Side-chain recognition between an antibody Fv and a lipoprotein

The target was a lipoprotein, or possibly one domain of it: MKKWIVMGCIVLLAACAASESQLVQEGNWYQIGYQDAVTGHTQRSYKSLMELGSAKLGDYEQGYQKGLEQYCNPDVAYQIGLSGQYYEGICEGTEQAQRFRMEWQRGWNEYNQ

The starting Fv had these variable domains: VH: QVQLVQSGAEVKKPGSSVKVSCKASGYIFYFLSISWVRQAPGQGLEWIGGIYPGSGNTNYNAKFQGRVTITVDKSTTTAYMELSSLRSEDTAVYFCARGLLQDDAIVFWVWGQGTTVTVSS VL: DIQMTQSPSSLSASVGDRVTITCKASQSISNLLAWYQQKPGKAPKFLIYAASLLESGVPDRFSGSGSGTDFTLTISSLQPEDFATYFCQQFYKDPLTFGQGTKLEIK

Computed backbone of the complex, before any changes:
Amino acid sequence: MKKWIVMGCIVLLAACAASESQLVQEGNWYQIGYQDAVTGHTQRSYKSLMELGSAKLGDYEQGYQKGLEQYCNPDVAYQIGLSGQYYEGICEGTEQAQRFRMEWQRGWNEYNQ
Amino acid sequence: QVQLVQSGAEVKKPGSSVKVSCKASGYIFYFLSISWVRQAPGQGLEWIGGIYPGSGNTNYNAKFQGRVTITVDKSTTTAYMELSSLRSEDTAVYFCARGLLQDDAIVFWVWGQGTTVTVSS
Amino acid sequence: DIQMTQSPSSLSASVGDRVTITCKASQSISNLLAWYQQKPGKAPKFLIYAASLLESGVPDRFSGSGSGTDFTLTISSLQPEDFATYFCQQFYKDPLTFGQGTKLEIK
């Protein structure tokens, strides 16, 4: 990829996400936690994180919480289900949990048609 | 920000019960454990037990089993600890504390301000 | 129950000193040990996870080491704000238990 594309990713900001190995090298455990949540995955165990490197576990947890705020938006849940992504239940306990689950299910049902 | 705010100081007589509250805010309450830890005057820290708010699963130190009940109200994001059959050695500061990660490896990442419980005749 | 024994019980030191506090478990706990700082009248503050992983915002003069039964907390250059009581805590198995504390006083 050309460097100007990375520098000029105003239109494609989501496409500028760093790889996990790059984030580990940079020590950016906040972003690793954020990425886990915004991709709909359950939080990793401390053992799994320690296998990646010298994890800053508080940063990871805070990033994960922030990513949940982004992911647990019912307005995008239909598209998540429609894309074929299984709902791992990470939005349970939020005010929007039931609405998120219903919209996800609607997209998931259409994906499986 | 993550905060745990506890109820105020209590003065109790022997044989009575006390119920301490811990209001959690700044995070998603459902997945992260709340534990209770006490500290008698001039003493160290003693784990009483904990709860996972989502499942309601509790775990108690056997020392307190039968006298302690830990509960949550998910709608108010509040945890409670009730200790019955109070004795003078139950005089302590009672803390609530939140776990760091969602897994079983429980460390006390964030603490409430503490609630002083005094048991005297 | 796993007993956690800290030494020394108290320690006097000067600003700039290197300080080491030890914590010994009555059985192997792998690296499943945490360290806390507590100032008078305050709740404990979390410092170190899994024997050696520093919490974000904790100064890098703090370090932890050990595995099995023997653990240390080291402060490489003591600062005025470091005078407090320090506790270790095992999270290997229930009941979760703490060391009795090490009080660090200014000389």
């Amino acid at each position: 990829m050309k460097k100007w594309i990375v520098m000029g990713c105003i239109v494609l900001l989501a496409a500028c996400a760093a790889s996990e190995s790059q984030l580990v090298q940079e020590g950016n455990w906040y972003q690793i936690g954020y990425q886990d949540a915004v991709t709909g995955h359950t939080q990793r165990s401390y053992k799994s994180l320690m296998e990646l490197g010298s994890a800053k576990l508080g940063d990871y947890e805070q990033g994960y919480q922030k990513g949940l705020e982004q992911y647990c938006n019912p307005d995008v849940a239909y598209q998540i289900g429609l894309s074929g992504q299984y709902y791992e239940g990470i939005c349970e306990g939020t005010e929007q949990a039931q609405r998120f689950r219903m919209e996800w299910q609607r997209g998931w049902n259409e994906y499986n048609q | 920000q993550v905060q745990l705010v506890q109820s105020g100081a209590e003065v109790k007589k022997p044989g009575s019960s006390v119920k301490v509250s811990c209001k959690a805010s700044g995070y998603i309450f459902y997945f992260l454990s709340i534990s209770w830890v006490r500290q008698a005057p001039g003493q160290g820290l003693e784990w009483i037990g904990g709860i996972y708010p989502g499942s309601g699963n509790t775990n108690y130190n056997a020392k307190f089993q039968g006298r302690v009940t830990i509960t949550v109200d998910k709608s108010t994001t509040t945890a409670y600890m009730e200790l019955s059959s109070l004795r003078s050695e139950d005089t302590a500061v009672y803390f609530c504390a939140r776990g760091l990660l969602q897994d079983d490896a429980i460390v006390f990442w964030v603490w409430g301000q503490g609630t002083t419980v005094t048991v005297s005749s | 129950d796993i007993q956690m024994t800290q030494s020394p019980s108290s320690l006097s030191a000067s600003v700039g000193d290197r300080v080491t506090i030890t914590c010994k478990a009555s059985q192997s706990i792998s690296n499943l040990l945490a360290w806390y700082q507590q100032k008078p009248g305050k709740a404990p503050k979390f410092l170190i996870y899994a024997a050696s992983l520093l919490e974000s915002g904790v100064p890098d003069r703090f370090s932890g080491s050990g595995s099995g039964t023997d653990f240390t907390l080291t402060i490489s250059s003591l600062q005025p704000e470091d005078f407090a009581t320090y506790f270790c805590q095992q999270f290997y198995k229930d009941p979760l238990t703490f060391g009795q504390g090490t009080k660090l006083e200014i000389k």

The site comprised a largely helical stretch from Q43 to Q65 and a loop from G89 to T94. It offered the nonpolar side chains of Y46, L49, M50 and L57 alongside the acidic E61 and E92. Target residues carry no prefix here, while H: and L: mark the antibody's heavy and light chains, each numbered sequentially.

All structures and outcomes were computed rather than measured, with each effect judged by comparing the scores of predicted interfaces. Every mutant was made from, and compared with, the best design up to that point, called the reference.

The first mutation, L:L32Y, replaced a CDR-L1 leucine that lay against Y46. It was predicted to improve binding, and the mutant became the reference. The tyrosine still met Y46, while H:L101 gained contacts with L49, L57 and Y60. Contacts of H:W109 with Q62 and L:Y49 with Y46 disappeared, as did a hydrogen bond from L:S56 to D59. An aromatic partner for Y46 may have seated CDR-H3 more snugly.

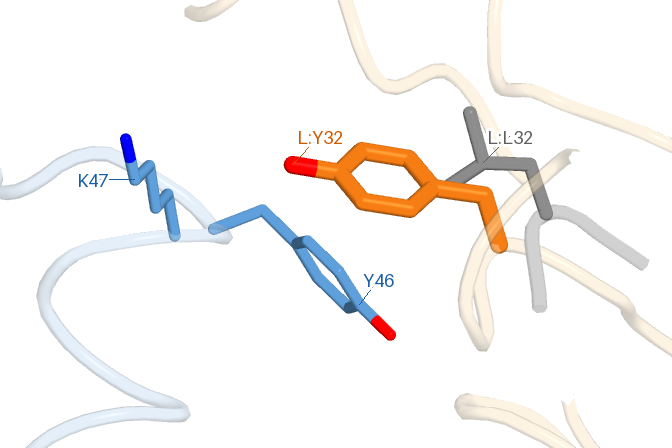
L:L32Y beside Y46 and K47, with the old side chain in gray, the new one in orange and target residues in blue. Here and below, any dashes link polar atoms that lie close in one sampled model; the text follows the consensus of the predictions, so the two can differ.

In CDR-L3, L:F91D substituted aspartate for a phenylalanine that also touched Y46. This mutant ranked far worse. It could not be placed reliably on the target, so its contacts were unknown. Exchanging a ring for a carboxylate probably removed packing and put a charge where water was scarce.

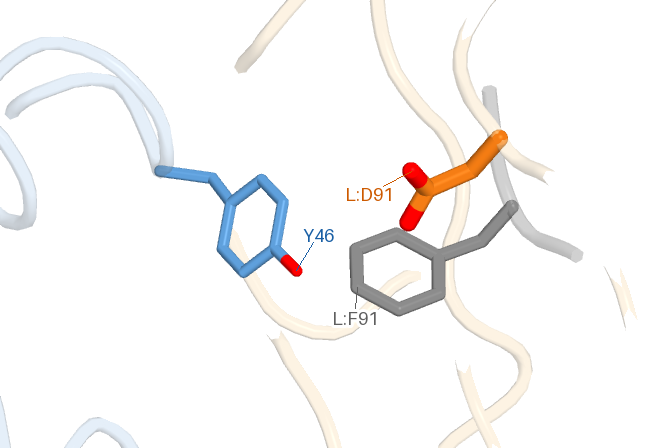
L:F91D and the target's Y46.

H:Y30R changed a CDR-H1 tyrosine resting on E92 and G93. The mutation was predicted to weaken binding. Arginine kept only the G93 contact and formed no salt bridge with E92, which suggested that the ring's packing was worth more here than a complementary charge.

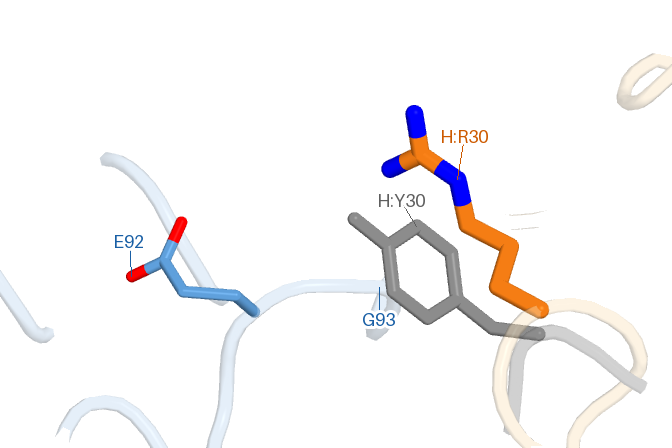
H:Y30R next to E92 and G93.

In the same loop, H:L32N replaced a leucine that only grazed E61 and Q65. Predicted binding was essentially unchanged, and the leucine was retained. Asparagine brushed the same residues, so this marginal position apparently tolerated a polar side chain of similar size.

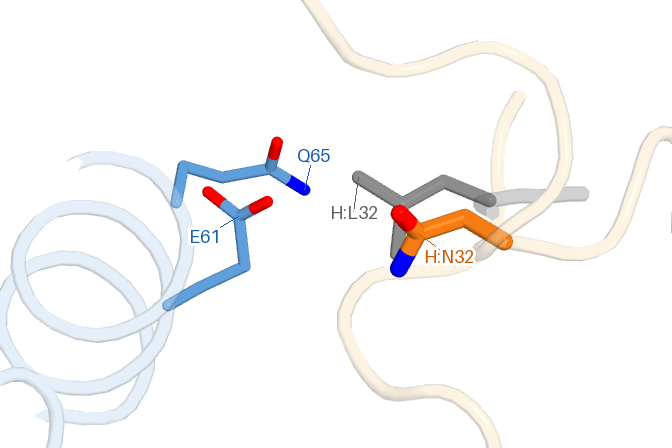
H:L32N near E61 and Q65.

H:D103G removed the side chain of a CDR-H3 aspartate that lay against S45 and hydrogen-bonded to the backbone of Y46. The mutant was inferior by the score. Glycine made no persistent contact with the target. The lost hydrogen bond was a likely cause, and greater loop flexibility may have added to the cost.

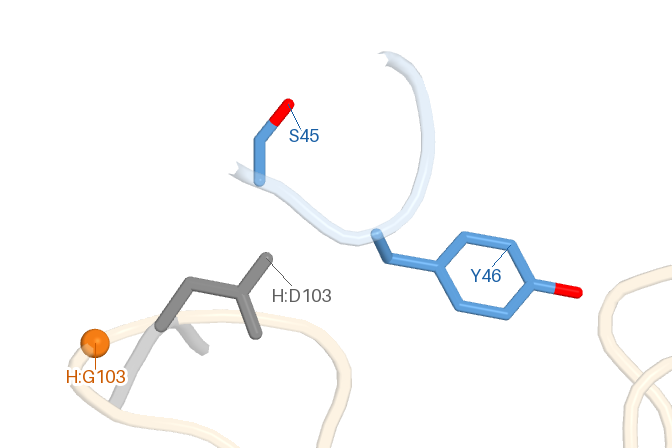
H:D103G with S45 and Y46.

Nearby, H:L100D put aspartate in place of a leucine in contact with L57. It was predicted to impair binding severely, and no dependable bound arrangement emerged. The two side chains are broadly alike in shape, so the likely problem was the cost of stripping water from a charge to press it against a hydrocarbon surface.

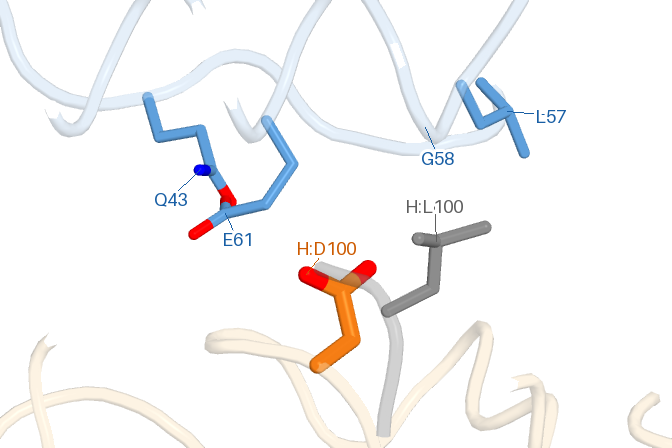
H:L100D laid onto the reference's pose, with Q43, L57, G58 and E61.

The adjacent CDR-H3 leucine nestled among Y46, L49, L57 and Y60, and H:L101F enlarged it to phenylalanine. The result ranked far below the reference, with the Fv's placement left uncertain. Because hydrophobic character was preserved, a poor fit of the larger, flat ring seemed the most plausible explanation.

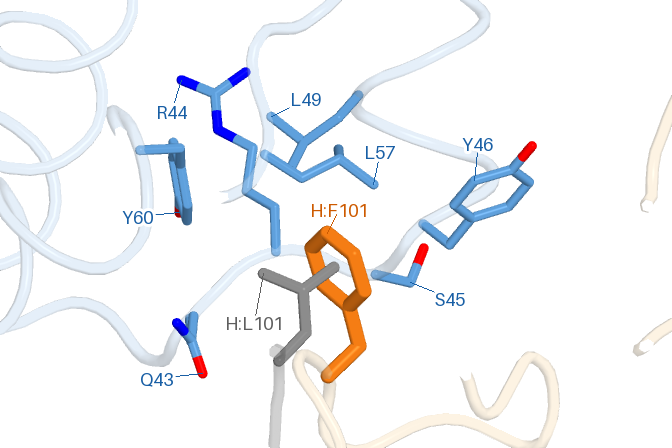
H:L101F among Y46, L49, L57 and Y60.

L:Y49R altered a framework tyrosine that touched A55 and L57 and hydrogen-bonded to the backbone of both. This mutation was predicted to weaken binding greatly. Arginine kept the packing and the bond to A55 but lost the bond to L57, while Y46 lost its hydrogen bond with L:N31 and its contact with L:A50. New interactions of H:W109 and L:E55 with G58, and of H:I28 with G93, evidently did not compensate. The rigid ring may have helped align the light chain against both L57 and Y46.

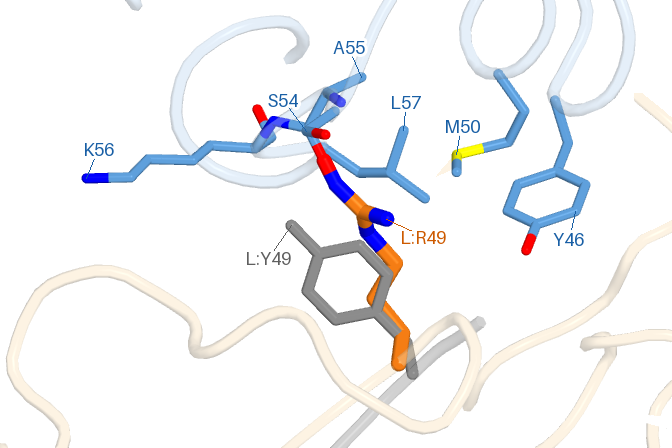
L:Y49R with Y46, M50 and the stretch from S54 to L57.

H:L101S returned to the leucine surrounded by Y46, L49, L57 and Y60, this time substituting serine. The mutant was far inferior by the score and had no trustworthy binding geometry. A small polar side chain presumably left the hydrophobic cluster unfilled. Together with the phenylalanine result, this pointed to a need for both nonpolar character and a leucine-like shape.

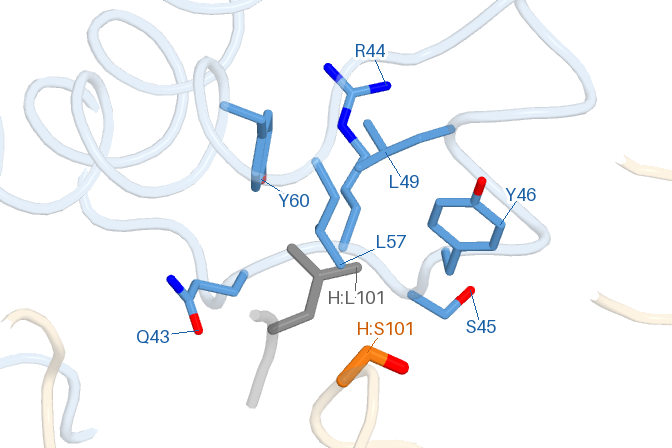
H:L101S among Y46, L49, L57 and Y60.

Further along CDR-H3, H:V107L lengthened a valine that had no consistent contact with the target. It was predicted to strengthen binding and joined L:L32Y in the reference. The leucine just reached L57, and H:I28 picked up a contact with G93. These modest changes did not fully explain the gain, which may also have reflected better packing within the antibody.

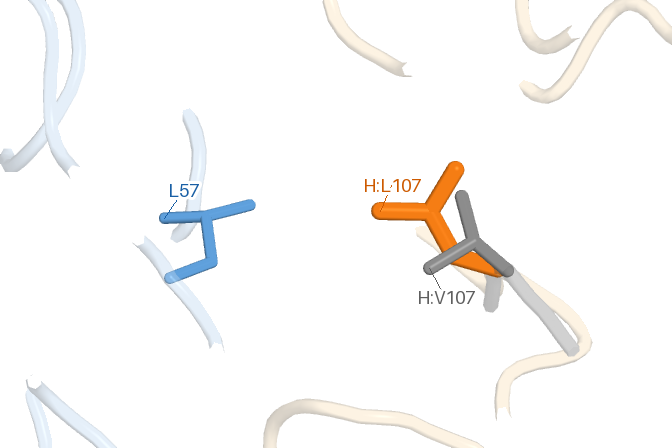
H:V107L and the target's L57.

H:F31Y added a hydroxyl to a CDR-H1 phenylalanine lying on I90 and E92. The mutant ranked about level with the reference and was not carried forward. Its ring lay instead against Y64, Q65 and L68, with a hydrogen bond to E61. H:Y30 gained a contact with T94 and a hydrogen bond to the I90 backbone, while H:I28 traded G93 for E69. The loop appeared to have exchanged one arrangement for another of similar worth.

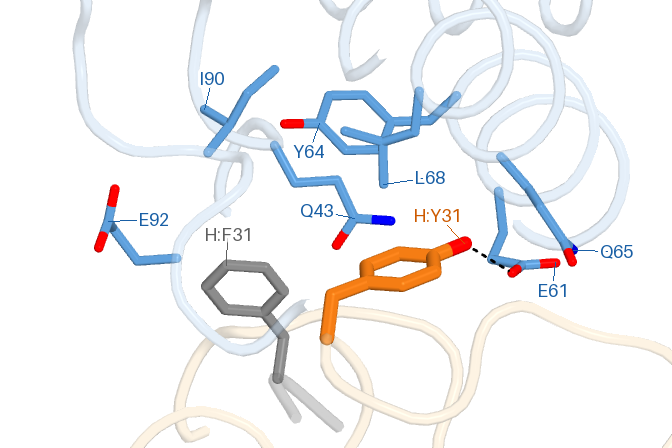
H:F31Y with E61, Y64, Q65, L68, I90 and E92.

Also in CDR-H1, H:I28T replaced an isoleucine that touched Q65, L68 and G93. This mutant was superior by the score and became the reference. Threonine gave up the Q65 and L68 contacts and sat against G93 and T94. Smaller and more polar, yet still beta-branched, it may have suited the target's loop better, although no new hydrogen bond was seen.

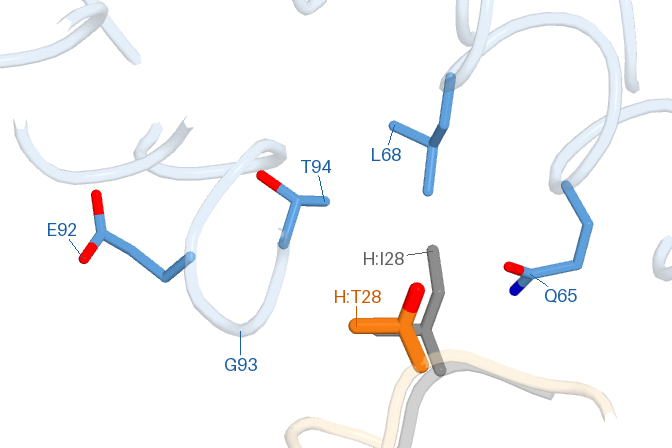
H:I28T near Q65, L68, E92, G93 and T94.

H:Y30R was then tested in the updated reference, where the tyrosine still rested on E92 and G93. Here it was predicted to impair binding severely. Arginine again touched only G93. In addition, H:T28 lost T94, and H:F31 exchanged I90 for L68. The larger penalty suggested that the tyrosine now also helped hold its neighbours against the target's loop.

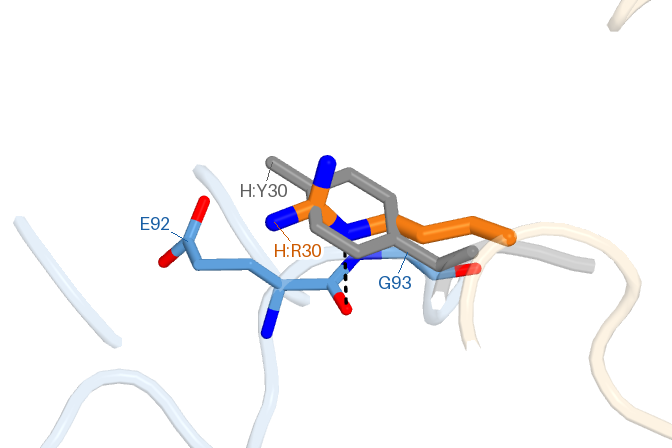
H:Y30R in the updated reference, beside E92 and G93.

In CDR-L2, L:A50K placed lysine where an alanine abutted Y46. The mutant ranked far worse, and its position on the target could not be established. A space suited to a methyl group probably could not accommodate a long, charged side chain.

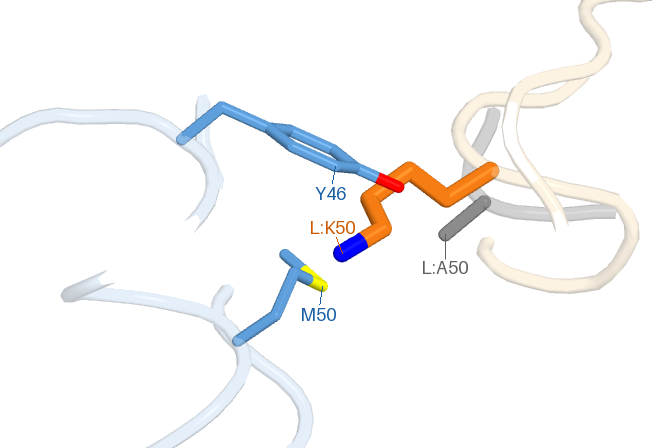
L:A50K laid onto the reference's pose, with Y46 and M50.

H:Y30T exchanged the tyrosine over E92 and G93 for threonine. It was predicted to weaken binding. Threonine touched G93 and hydrogen-bonded to its backbone, but no longer reached E92. H:T28 lost G93 and T94, H:F31 shifted from I90 to L68, and H:L32 settled against E61. As with arginine, removing the ring seemed to loosen the hold of CDR-H1 on the target's loop.

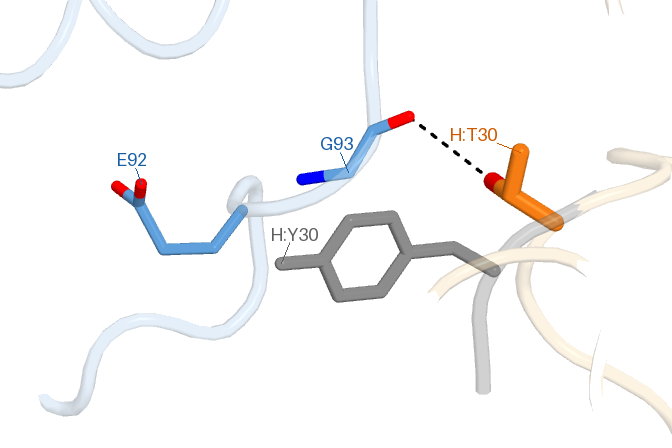
H:Y30T next to E92 and G93.

H:L32H introduced histidine at the leucine that skimmed E61 and Q65. By the score, this mutant was far inferior. Histidine did form a hydrogen bond to E61, so the contacts did not explain the outcome. Since asparagine had been tolerated, the ring's bulk or shape was a likelier cause than polarity alone.

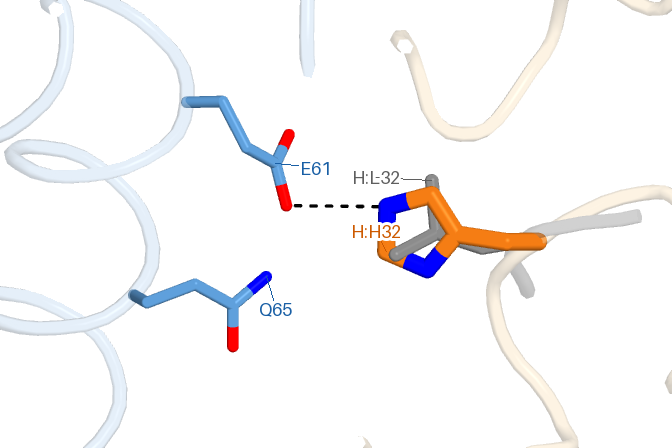
H:L32H near E61 and Q65.

The best design of the series combined L:L32Y/H:V107L/H:I28T. It ranked far better than the starting Fv, and its interface was predicted with confidence.

Its sequences were: VH: QVQLVQSGAEVKKPGSSVKVSCKASGYTFYFLSISWVRQAPGQGLEWIGGIYPGSGNTNYNAKFQGRVTITVDKSTTTAYMELSSLRSEDTAVYFCARGLLQDDAILFWVWGQGTTVTVSS VL: DIQMTQSPSSLSASVGDRVTITCKASQSISNYLAWYQQKPGKAPKFLIYAASLLESGVPDRFSGSGSGTDFTLTISSLQPEDFATYFCQQFYKDPLTFGQGTKLEIK

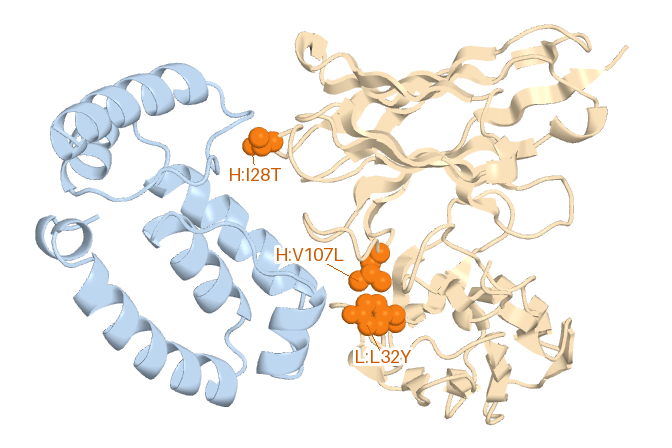
The whole final complex, with the target in pale blue, the Fv in pale orange and side chains that differ from the start as orange spheres.

Against this target, the predictions favored close, uncharged packing around Y46 and L57. Y46 was best served by aromatic rings at L:32 and L:91 and a small residue at L:50, accompanied by a contact from H:A105 and a hydrogen bond from L:N31. Around L57, the preference was for leucines at H:100, H:101 and H:107, with the framework tyrosine L:Y49 bonding to the target's backbone. Polar support came from H:D103 at the Y46 backbone, and from two interactions that were never varied, the H:R98 salt bridge to E61 and the H:Q102 backbone bond to Q43. At the loop from I90 to T94, the predictions favored threonine at H:28 and tyrosine at H:30, and accepted either phenylalanine or tyrosine at H:31.

They disfavored new charges against Y46 or L57, a bulky ring or a small polar residue at H:101, glycine at H:103, histidine at H:32 and loss of the ring at H:30. An added hydrogen bond was no assurance of better predicted binding, which appeared to depend more on how well each side chain fitted its place.